Biochemist: The target is a DUF4332 domain-containing protein from Verrucomicrobiaceae.

Target sequence: MQTESLHHIPGITRSQAGLLEASGVKSTEDLAKNHPEKLLRWMTEVNADQRIVRRLPDLNQVAQWINEARSLQPA

Starting nanobody: EVQLVESGGGLVQTGGSLRLSCTASGSLSIFMIMGWYRQVPGTQYELVAGILRETFTRYEDSVKGRFTISRDNAKNTLYLQMNSLKPEDTGMYYCAGESGPSDPASWGQGTQVTVSS

Structural biologist: The structures and outcomes here are computed rather than measured, so real binding may differ.

Biochemist: Numbering straight along each chain, what do the binder substitutions P101→A and S102→N do in CDR3?

Structural biologist: P101 rests against target N34, L39 and W42, and S102 against target K33 and N34. Predicted affinity decreases sharply, and the model cannot place the mutant reliably. Proline both supplies a nonpolar surface and restrains the loop, so its loss is a plausible cause, though the asparagine may contribute.

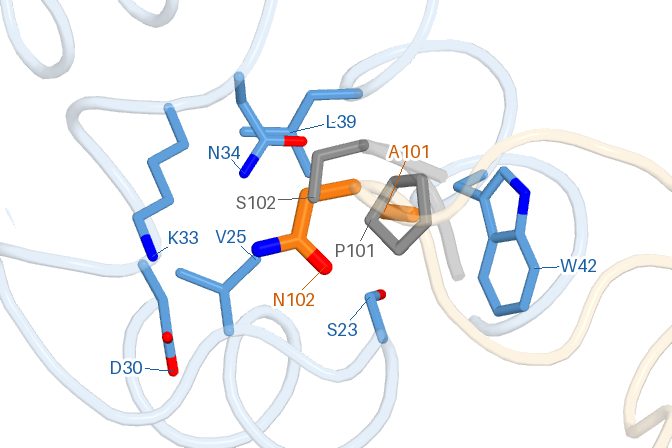
P101→A and S102→N near target K33, N34, L39 and W42, with old side chains gray, new ones orange and target residues blue. The close-ups each come from a single predicted structure, whose polar contacts are dashed; the text goes by what most predictions agree on, which may be fewer bonds.

Biochemist: What about F56→H in CDR2 with S99→D in CDR3?

Structural biologist: F56 lies on target A48 and D49, while S99 only grazes target W42. This mutant is predicted to bind far worse, with no trustworthy pose. Histidine may be too polar to replace the phenyl ring, or the added charge may disturb CDR3.

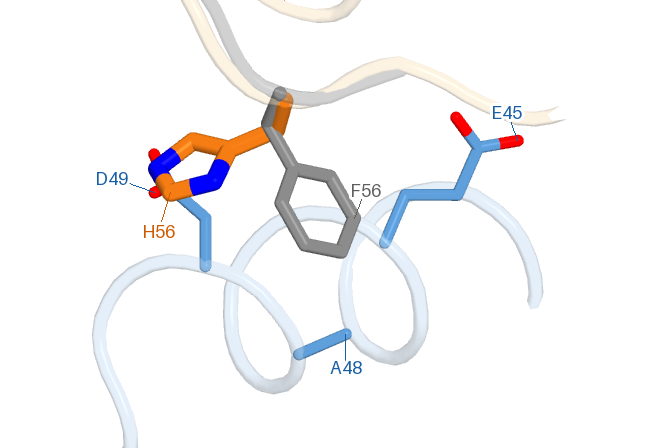
F56→H laid onto the earlier design's pose, beside target E45, A48 and D49.

Biochemist: And S102→T with D103→E?

Structural biologist: S102 sits against target K33 and N34, and D103 makes a backbone hydrogen bond with target K38. The modelled interface deteriorates badly, leaving no dependable pose. Both substitutions are chemically conservative, so perhaps threonine's branching or glutamate's length alters the loop's shape.

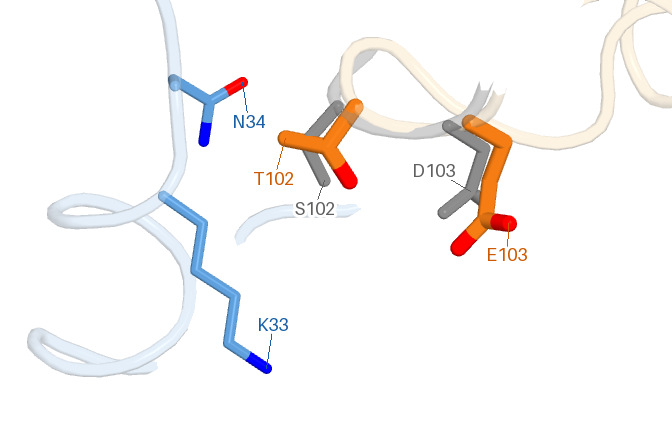
S102→T and D103→E with target K33 and N34.

Biochemist: How does I33→Y in CDR1 fare alongside F56→T?

Structural biologist: The binder's I33 contacts target W42 and E45, and F56 covers target A48 and D49. Predicted affinity is lower. Tyrosine keeps isoleucine's partners, while threonine touches and hydrogen-bonds to D49 but no longer reaches A48. The new bond may not make up for the ring's broad surface, though tyrosine's bulk could also cost something.

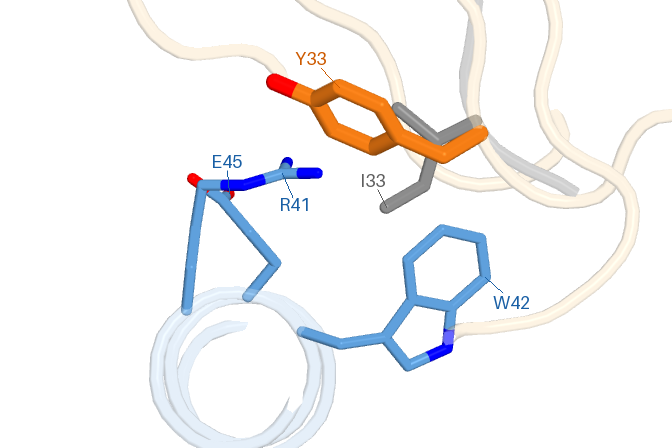
I33→Y beside target R41, W42 and E45.

Biochemist: Take R53→D in CDR2 with P101→H.

Structural biologist: R53 forms a salt bridge with target D49, and P101 nestles against target N34, L39 and W42. By the model, the mutant is much less likely to bind, and its position is uncertain. Aspartate would put like charges together at D49, and histidine gives up proline's compact rigidity. Either could be enough.

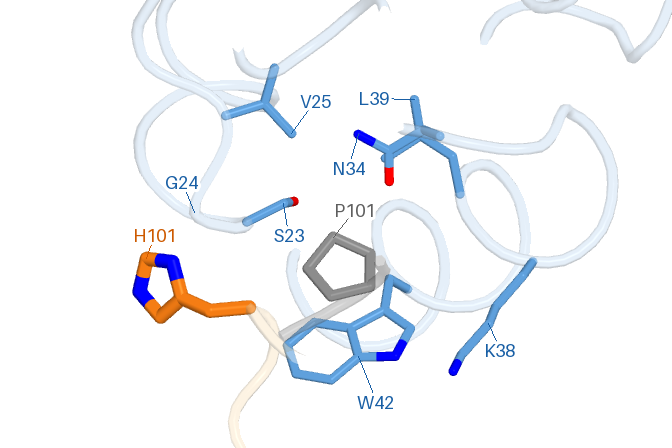
P101→H laid onto the earlier design's pose, near target N34, K38, L39 and W42.

Biochemist: What happens with I33→R and F56→D?

Structural biologist: The isoleucine leans on target W42 and E45, the phenylalanine on target A48 and D49. Predicted affinity decreases steeply, and no convincing complex emerges. Both positions exchange nonpolar packing for charge, and an aspartate next to D49 seems especially unfavorable.

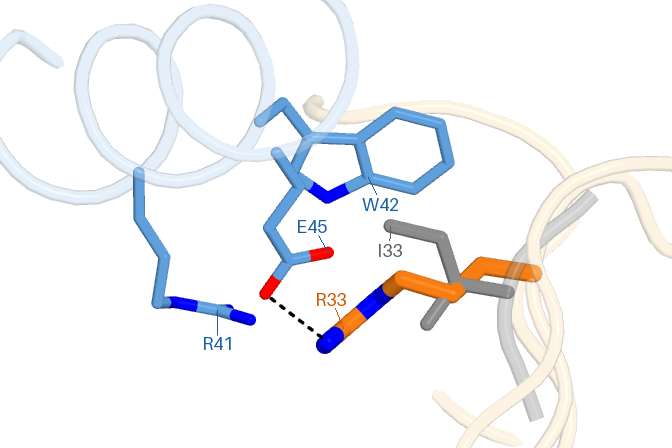
I33→R with target R41, W42 and E45.

Biochemist: And I33→M with R58→K in CDR2?

Structural biologist: I33 touches target W42 and E45, and R58 lies along E45 and forms a salt bridge with it. Predicted affinity increases, so this becomes the working design, carrying both substitutions. Methionine and lysine keep the same partners, salt bridge included. Flexible methionine may fit the tryptophan more comfortably, but the contacts do not explain the gain or show which substitution provides it.

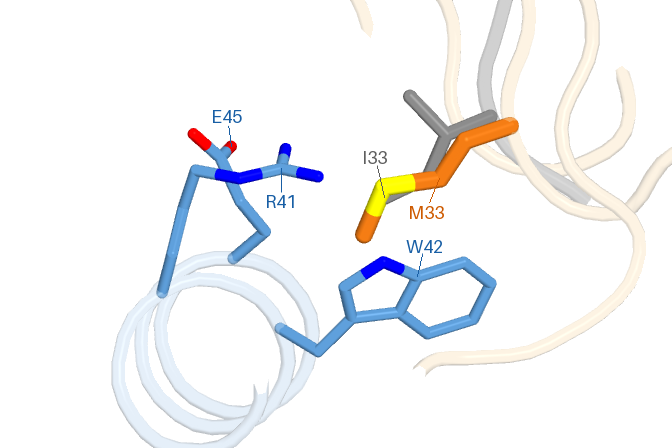
I33→M beside target R41, W42 and E45.

Biochemist: On that background, what of M32→F in CDR1 with P101→A?

Structural biologist: Both original residues press on target W42, and the proline also meets target L39. The mutant is predicted to bind much worse and has no reliable pose. P101→A has now given this result with different partners, which points toward the proline, although phenylalanine might also crowd W42.

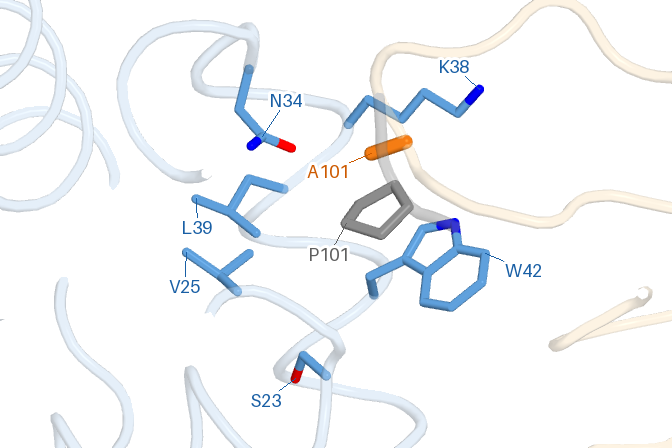
P101→A laid onto the earlier design's pose, near target K38, L39 and W42.

Biochemist: How about R53→M and F56→K?

Structural biologist: In the working design, R53 only brushes target A22 and Q50, while F56 still covers target A48 and D49. Predicted affinity is far lower. M53 finds no stable contact, and K56 touches D49 without a salt bridge and misses A48. The binder's K58 also stops packing against target E45. Opposite charge apparently does not replace the ring's fit, though losing the arginine may matter too.

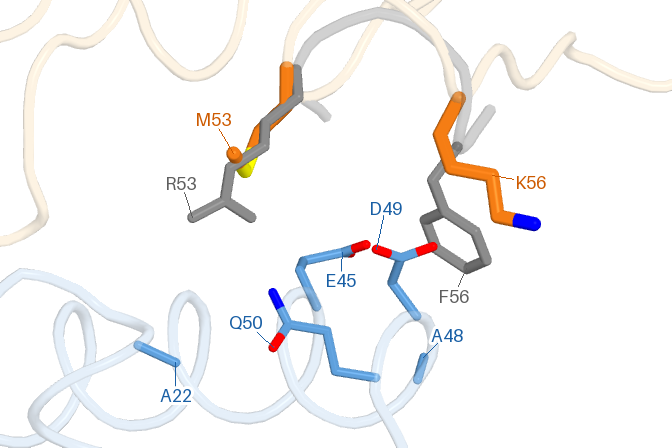
F56→K and R53→M with target A22, E45, A48, D49 and Q50.

Biochemist: What follows from M32→K with A105→S in CDR3?

Structural biologist: M32 rests on target W42, and A105 has no persistent contact with the target. The modelled interface improves, and both substitutions enter the working design. K32 still lies on W42, an arrangement that suits lysine's hydrocarbon stem and positive tip, and S105 skims target K38. Elsewhere, the binder's E98 gains packing against K38 and a hydrogen bond to W42, while S102 gains a backbone hydrogen bond with target N34. Either substitution may help CDR3 settle.

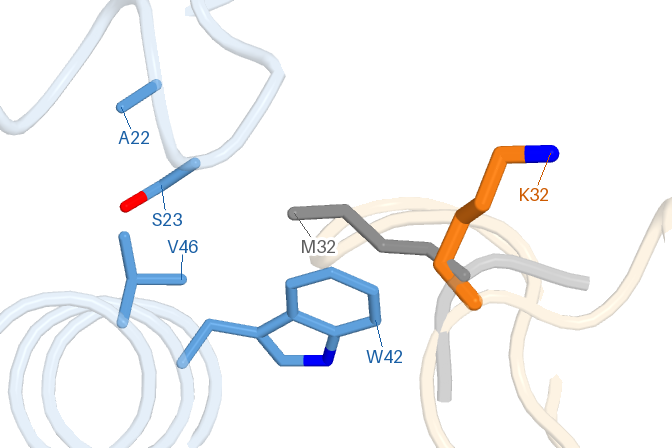
M32→K near target A22, S23, W42 and V46.

Biochemist: And G100→S with S102→M, both in CDR3?

Structural biologist: G100 makes only glancing contact with target K38 and W42. S102 meets target K33 and N34, with that backbone bond to N34. This mutant is predicted to bind better and becomes the working design. S100 stays as peripheral as the glycine, whereas M102 loses the hydrogen bond but extends its packing to target D30. A long, unbranched side chain probably suits the carbon portions of these polar residues, though serine could also help by stiffening the loop.

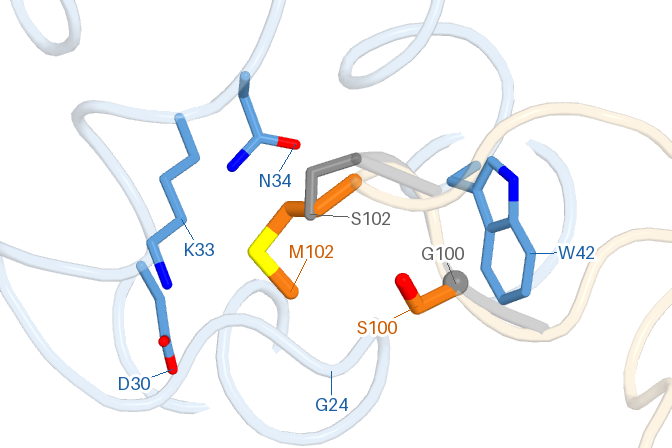
S102→M and G100→S with target D30, K33, N34 and W42.

Biochemist: What about L52→I in CDR2 with M102→S?

Structural biologist: L52 sits on target V46 and D49, and M102 spans target D30, K33 and N34. The modelled interface deteriorates greatly. I52 keeps D49 but trades nonpolar V46 for target E45, and S102 retains only K33. Both probably sacrifice useful packing, so this does not isolate methionine's value.

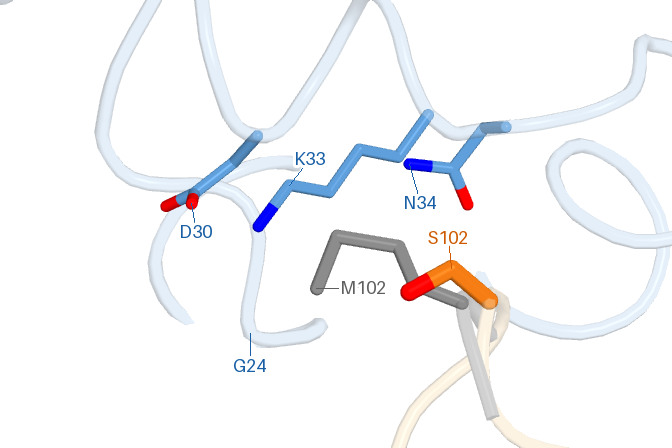
M102→S beside target D30, K33 and N34.

Biochemist: And L52→I paired with S100→D?

Structural biologist: The leucine contacts target V46 and D49, while the serine lightly touches target K38 and W42. The model makes binding much less likely. Isoleucine again shifts from V46 to target E45, suggesting that its branching fits poorly. D100 merely grazes target S23 and W42, and the binder's E98 loses its salt bridge with K38, perhaps because the extra negative charge rearranges the loop.

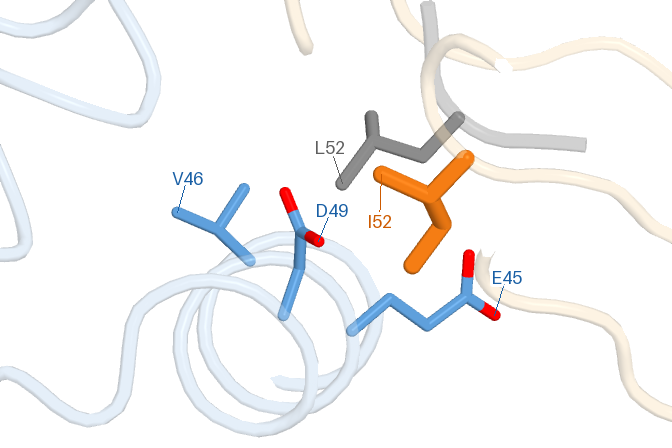
L52→I with target E45, V46 and D49.

Biochemist: How do F56→N and S100→T compare with the working design?

Structural biologist: F56 lies across target A48 and D49, and S100 just reaches target K38 and W42. Predicted affinity decreases. Asparagine keeps D49 but loses A48, and threonine only brushes W42. Since position 100 has little contact either way, the missing ring is the likelier cause.

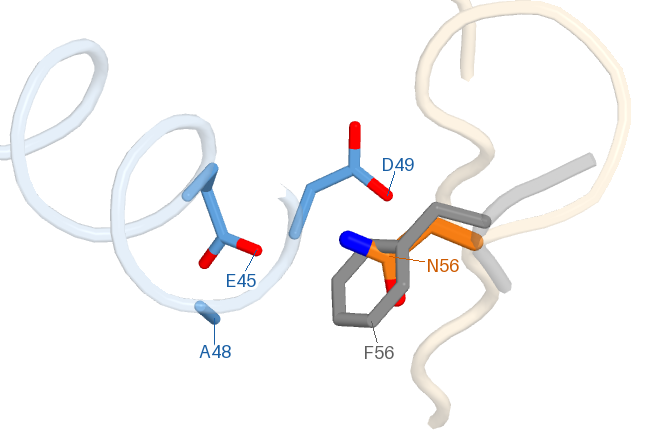
F56→N beside target E45, A48 and D49.

Biochemist: What do R53→G and P101→N do?

Structural biologist: R53 is now at the fringe of target D49 and Q50, and P101 fits against target L39 and W42. The mutant is predicted to bind far worse, and the model finds no credible placement. Both substitutions could loosen their loops, and asparagine would bring a polar group to a nonpolar patch.

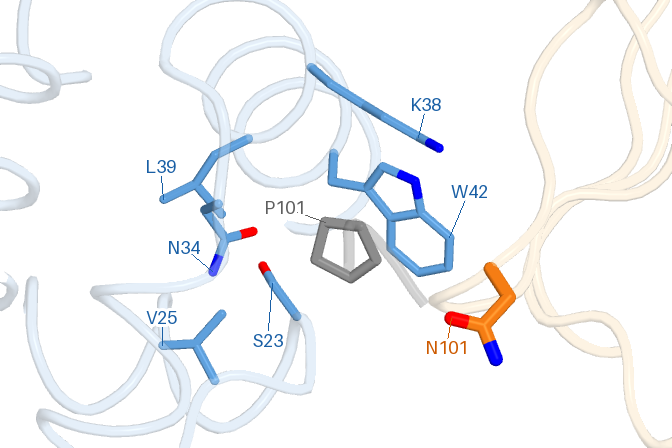
P101→N laid onto the earlier design's pose, near target K38, L39 and W42.

Biochemist: And K58→M with S105→I?

Structural biologist: K58 packs against target E45 and pairs with its charge, while S105 scarcely meets target K38. Predicted affinity is much lower. M58 preserves the packing but cannot form the salt bridge. I105 now presses on K38, and the binder's M102 loses contact with target N34. The lost charge pair probably hurts, and isoleucine may also displace CDR3.

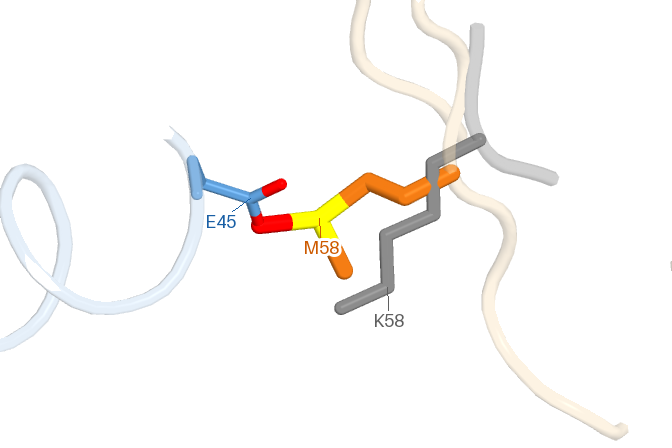
K58→M beside target E45.

Biochemist: Which design comes out best overall?

Structural biologist: The working design carrying M32→K, I33→M, R58→K, G100→S, S102→M and A105→S. Its predicted affinity is far higher than the starting nanobody's, and its interface is modelled with confidence.

Final sequence: EVQLVESGGGLVQTGGSLRLSCTASGSLSIFKMMGWYRQVPGTQYELVAGILRETFTKYEDSVKGRFTISRDNAKNTLYLQMNSLKPEDTGMYYCAGESSPMDPSSWGQGTQVTVSS

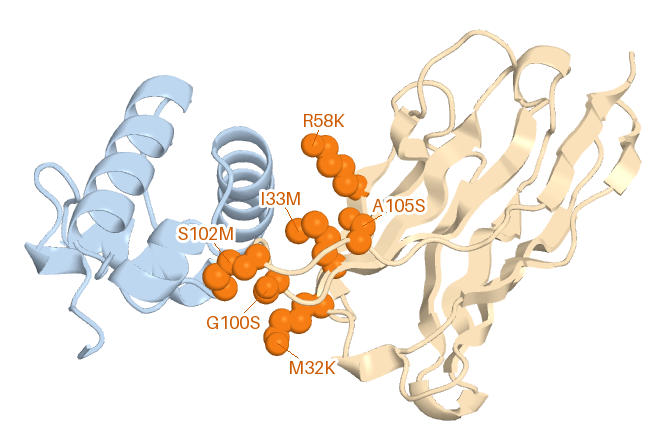
The whole final complex, with the target pale blue, the binder pale orange and side chains that differ from the start as orange spheres.

Biochemist: What does this target want from a binder?

Structural biologist: The predictions favor close packing around the target's helical W42, with complementary charges nearby. On the binder, that means long, flexible K32 and M33 against W42, and rigid P101 against W42 and target L39. E98 supplies a negative charge for target K38 and R41 and a hydrogen bond to W42, while D103 holds K38 through a backbone hydrogen bond. Long, nonpolar M102 covers target D30, K33 and N34, and small serines suit binder positions 100 and 105.

In CDR2, the model favors leucine at 52 for target V46, phenylalanine at 56 for target A48 and D49, and a positive side chain at 58 for target E45.

Because substitutions come in pairs, individual effects remain inferences. Still, the predictions argue against replacing P101, making position 56 polar or charged, putting isoleucine at 52, removing the charge at 58, or adding aspartate at 99 or 100. They also give no reason to replace R53, light as its final contact is.